# Reshaping a nanobody against ribonuclease VapC

The target is ribonuclease VapC from a Solirubrobacterales bacterium: MIVVDSSVWIDFLRQAGTPQESELVELAGSDHDVALTGSILTEVLRGCDSDSEAEQIGQHLLNFTVLEPESELEYLRAAQVFREARSRGVTVHGLGDLLVASACLSKDAWLLHNDRDFDNLAAVSDLKIWKPTA

The starting nanobody, numbered sequentially along its chain: EVQLVESGGGLVQPGGSLRLSCAASGGTIGNSFIGWFRQAPGKEREFVAAIYALLDQKAYADSVKGRFTISADNSKNTAYLQMNSLKPEDTAVYYCAKNRRGSGKDWGQGTLVTVSS

All structures and binding outcomes here come from computational prediction, with nothing measured at the bench.

## Y52->W

What happens if the binder's CDR2 gets a larger ring through Y52->W? The change is predicted to impair binding, so the starting design remains the running best. Y52 rests against target F12 and H60 and hydrogen-bonds to H60. Tryptophan may be too bulky here, but this design has no reliable modelled pose to confirm that.

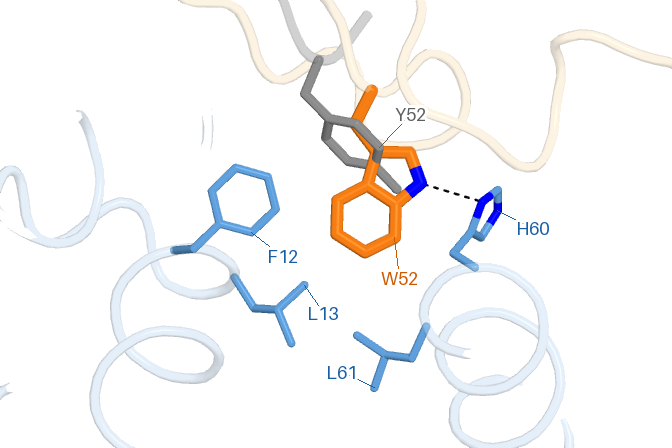
Y52->W beside target F12 and H60, with the old side chain gray, the new one orange and target residues blue. Each close-up shows one of several predicted models, with close polar atoms joined by dashes; the text counts only contacts that most of the models share.

## S103->N

Does S103->N, a longer polar side chain in CDR3, make a difference? It is predicted to improve binding and joins the running best. Serine only grazes target D33 and T65. Asparagine hydrogen-bonds to both and to the backbone of target V34, and lies against F64. The backbones of binder G102 and N103 also bond to that of target N63, although binder Y52 loses its bond to H60. The amide, both donor and acceptor, probably reaches partners that serine cannot.

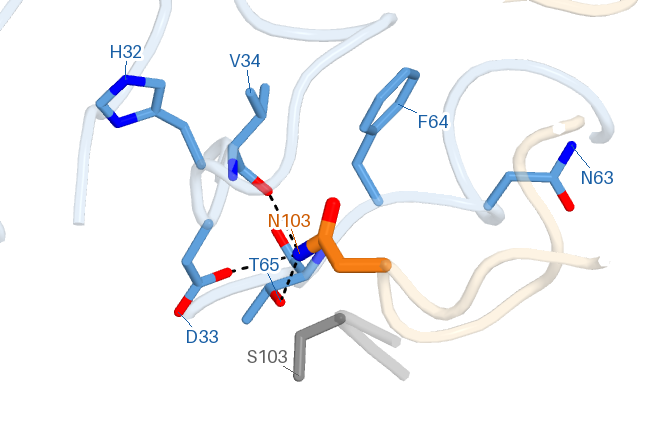
S103->N among target D33, V34, N63, F64 and T65.

## Y52->K

How does a positive charge fare, with Y52->K? Predicted binding diminishes sharply, and tyrosine stays. Its ring lies against target F12 and H60, whereas the lysine design cannot be placed reliably. A long, charged chain may be costly to bury between those rings.

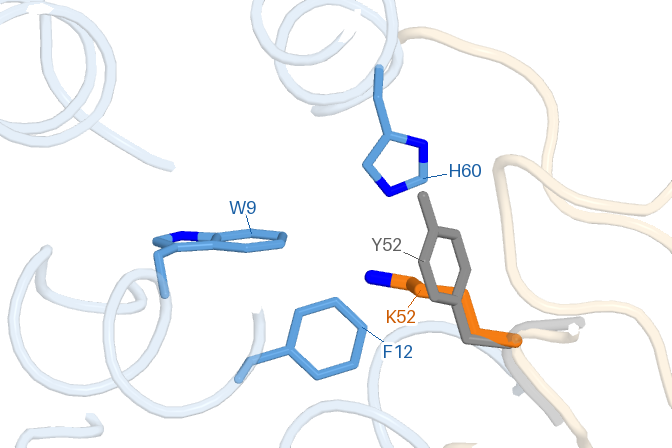
Y52->K laid onto the earlier design's pose, near target W9, F12 and H60.

## Q57->K

What about lysine further along CDR2, with Q57->K? This is predicted to diminish binding and is set aside. Glutamine touches target F12 and hydrogen-bonds to its backbone. Lysine still touches F12, reaches Q15 and forms a salt bridge with target E21, but gives up the backbone bond. Contacts around target H60 rearrange too. The new charge pair apparently does not repay what is lost.

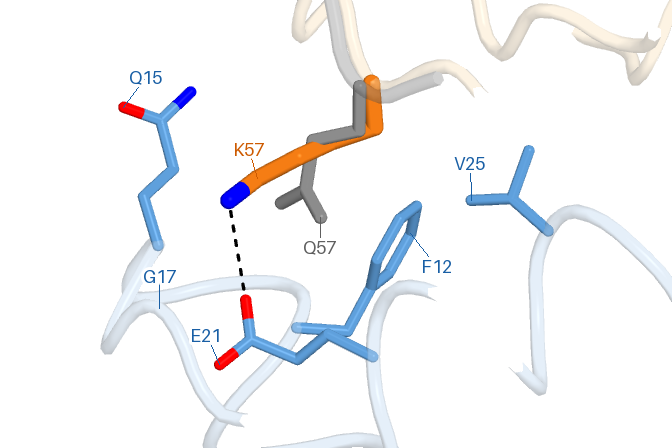
Q57->K near target F12, Q15 and E21.

## A59->V

What do two more carbons do, in A59->V? They are predicted to impair binding severely, so alanine remains. This CDR2 residue sits against V25 and E26 on a target helix. The valine design yields no trustworthy pose, but a plausible reading is that there is room for little more than a methyl group.

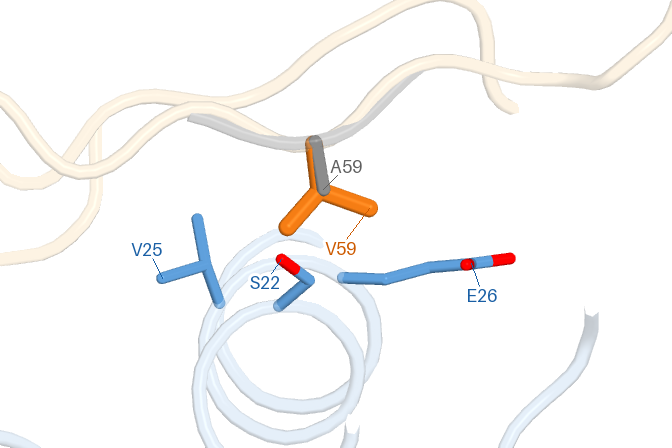
A59->V laid onto the earlier design's pose, beside target S22, V25 and E26.

## Y52->N

Suppose Y52->N trades the ring for a small amide: what follows? The change is predicted to boost binding and is carried forward with N103. In the running best, tyrosine touches target F12 and H60 without a hydrogen bond. Asparagine keeps the F12 contact and bonds to H60. Elsewhere, binder N31 gains a backbone hydrogen bond with target N63, while binder K105 loses some contact with S30. A compact polar group seems to fit here better than a large ring or a long charged chain.

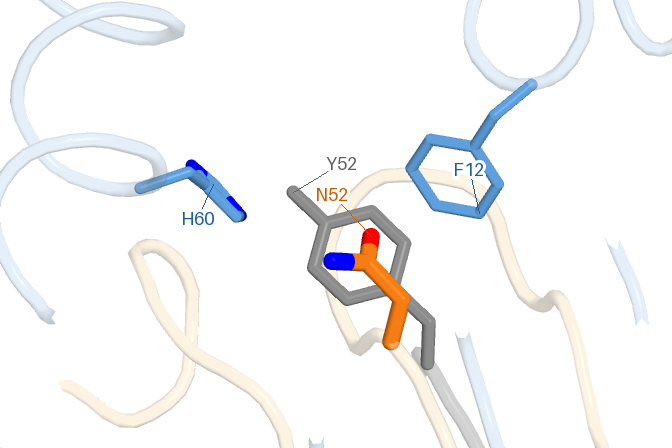
Y52->N with target F12 and H60.

## L55->T

How does the shorter, more polar side chain of L55->T do in CDR2? It is predicted to improve binding and enters the running best. Leucine contacts target F12 and L13, while threonine contacts F12 and Q15. Its methyl and hydroxyl may suit a spot between an aromatic ring and a polar loop residue. The contacts explain this only partly, since binder F47 loses touch with target G29 and binder N99 loses its bond to the A28 backbone.

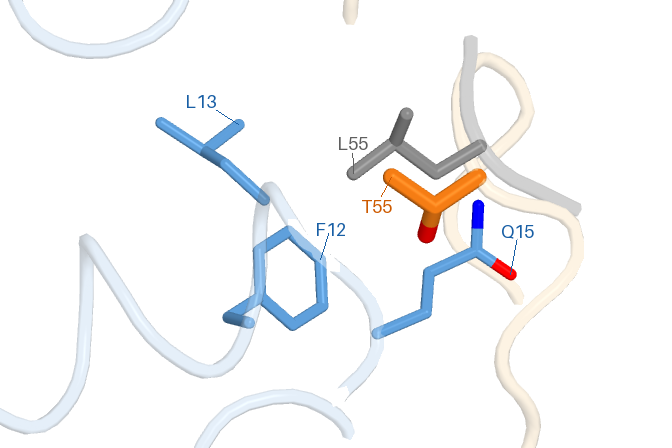
L55->T beside target F12, L13 and Q15.

## N31->W

What does a large aromatic bring to CDR1, through N31->W? Predicted binding stays about the same, and the running best keeps N31. Backbone hydrogen bonds with target H60 and N63 give way to packing against I57 and H60, and binder N99 loses contact with N63. The gains and losses may simply cancel.

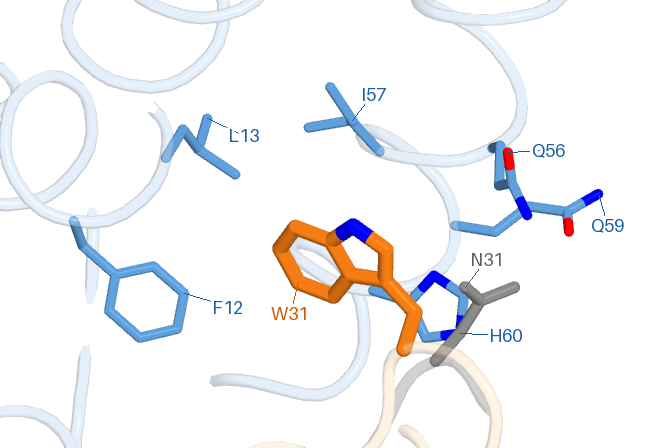
N31->W near target Q56, I57, Q59 and H60.

## R101->S

And if R101->S shortens a CDR3 side chain? That is predicted to diminish binding, so arginine stays. R101 leans on target L62, whereas serine scarcely reaches L62 or N63, and binder N99 also parts from N63. Arginine probably contributes through its long chain, since it makes no modelled salt bridge.

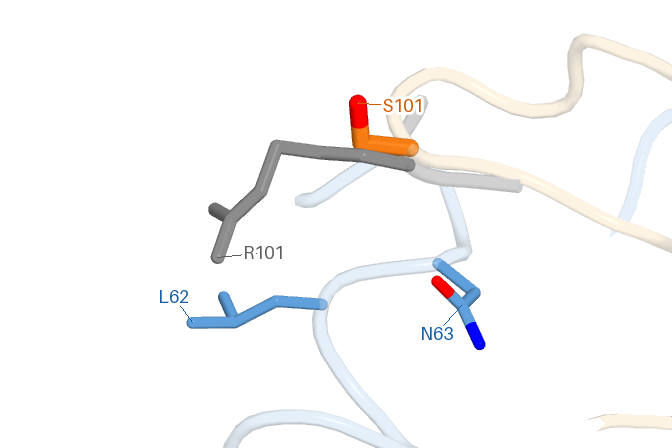
R101->S beside target L62 and N63.

## K105->L

How does CDR3 respond to the hydrophobic swap K105->L? The change is predicted to impair binding greatly and is dropped. Lysine hydrogen-bonds to the backbone of target A28 and S30, where a helix ends. Leucine's side chain cannot make those bonds and instead meets the acidic target D31. Binder T55 also loses contact with F12. Free carbonyls at a helix end likely favor a positively charged donor.

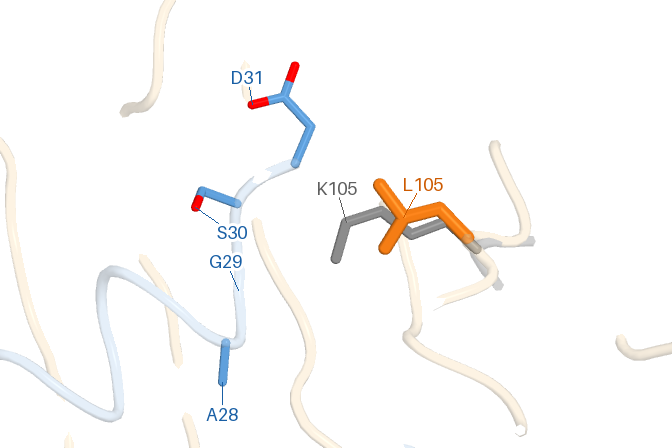
K105->L near target A28, G29, S30 and D31.

## T55->A

What comes of trimming position 55 further, with T55->A? Binding is predicted to diminish steeply, and threonine is retained. It touches target F12 and Q15, while alanine merely brushes Q15. Binder N99 regains its bond to the target A28 backbone, apparently without compensating. The position seems to need enough side chain to reach F12, as both leucine and threonine do.

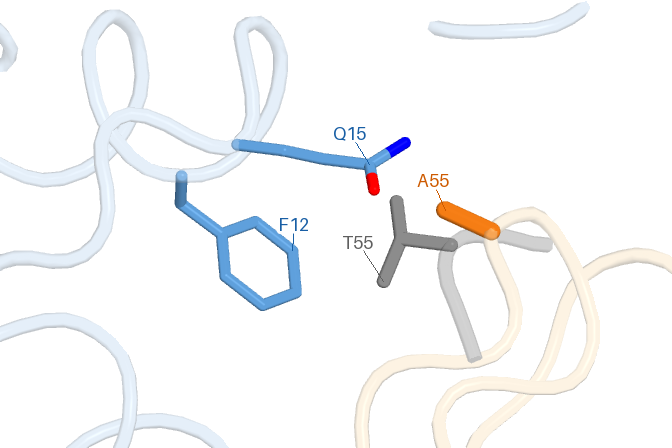
T55->A with target F12 and Q15.

## G35->R

What if G35->R puts a long side chain where CDR1 has none? It is predicted to impair binding heavily, so glycine remains. G35 hardly meets target G29, whereas arginine presses against it and bonds to the A28 and G29 backbones. However, binder framework residues F37 and F47 both lose target S30, and F47 also loses E26. Arginine may wedge the surfaces apart.

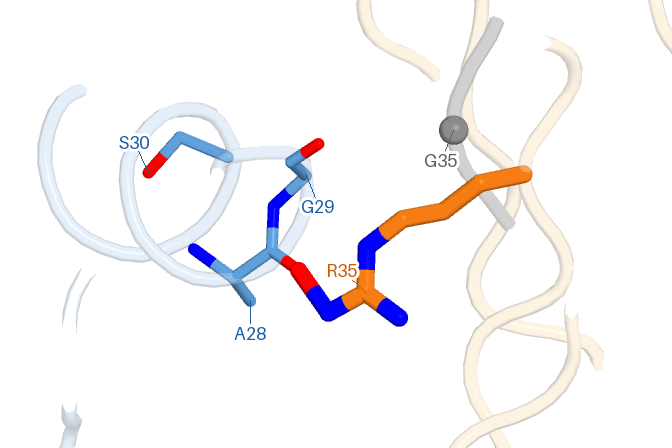
G35->R beside target A28, G29 and S30.

## A50->H

How does a ring at the start of CDR2 fare, in A50->H? This design is predicted to diminish binding markedly and is not kept. Alanine nestles against target V25. Histidine instead meets A28 and G29 and bonds to the G29 backbone. Despite some gains elsewhere, binder R45 loses its salt bridge with target D31, and binder F37 and F47 lose S30 and E26 respectively. The added bulk probably displaces the framework.

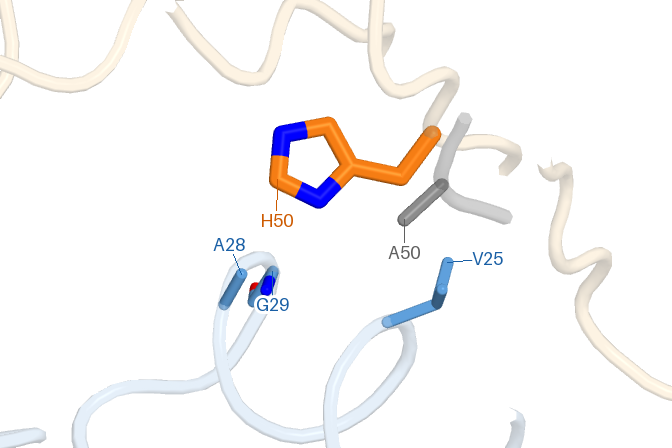
A50->H near target V25, A28 and G29.

## A59->Y

What does an aromatic side chain do against the target helix, with A59->Y? It is predicted to impair binding drastically, leaving the running best unchanged. Alanine fits against target V25 and E26, and no dependable pose emerges for tyrosine. Together with the valine result, this suggests a tight space.

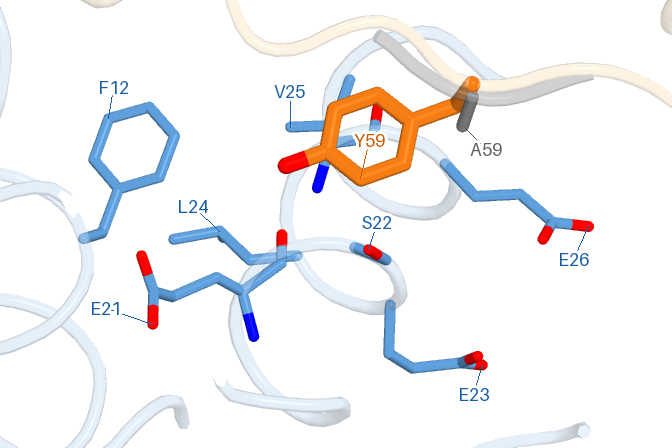
A59->Y laid onto the earlier design's pose, near target S22, V25 and E26.

## N103->I

What happens when N103->I replaces the amide with a hydrocarbon of similar size? Predicted binding diminishes greatly, so asparagine stays. Its hydrogen bonds to target D33, V34, N63 and T65 disappear, and isoleucine only skims T65. Binder G102 also loses its backbone bond with target N63. Taken with serine, this suggests the site needs both reach and polarity.

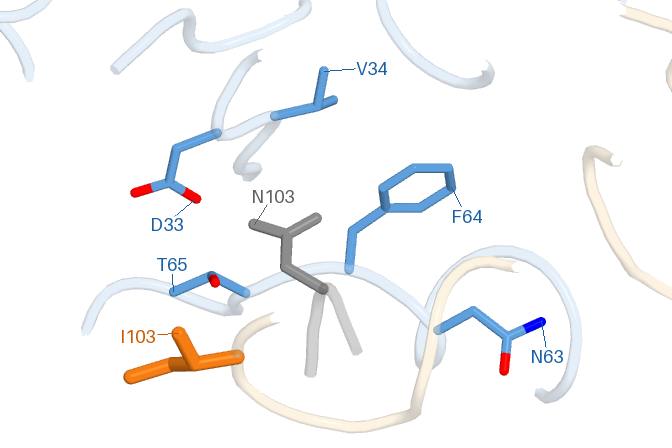
N103->I among target D33, V34, N63, F64 and T65.

## The final design

The overall best carries Y52->N, L55->T and S103->N: EVQLVESGGGLVQPGGSLRLSCAASGGTIGNSFIGWFRQAPGKEREFVAAINALTDQKAYADSVKGRFTISADNSKNTAYLQMNSLKPEDTAVYYCAKNRRGNGKDWGQGTLVTVSS

Together these changes are predicted to improve binding greatly over the start, with moderate confidence in the modelled interface.

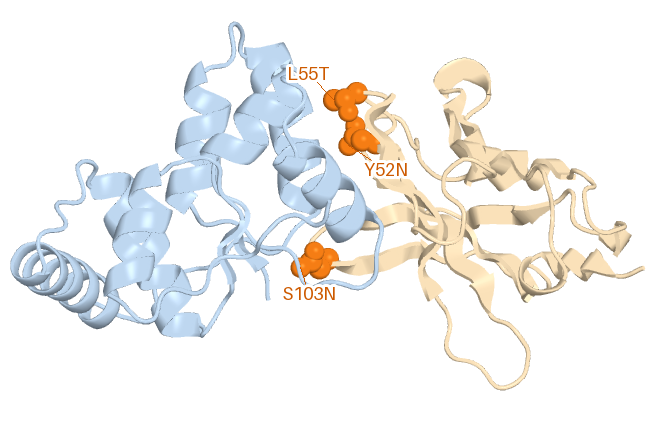
The final complex, with the target pale blue, the binder pale orange and the side chains that differ from the start as orange spheres.

## What this target wants from a binder

Around target F12 and H60, the predictions favor modest polar side chains that also pack: binder N52, T55 and Q57. Binder F33, never varied, supplies an aromatic contact with target W9, F12, V25, A28, H60 and F64.

In CDR3, they favor an amide at 103 for target D33, V34 and T65, a long chain at 101 against target L62, and lysine at 105 for the backbone of target A28 and S30.

Facing target V25 through G29, they favor keeping binder G35, A50 and A59 small, which probably lets framework F37, F47 and R45 stay in contact. The changes to avoid, on these predictions, are bulk at those small positions, tryptophan or lysine at 52, lysine at 57, very short side chains at 55 or 101, and hydrocarbons in place of the donors at 103 and 105.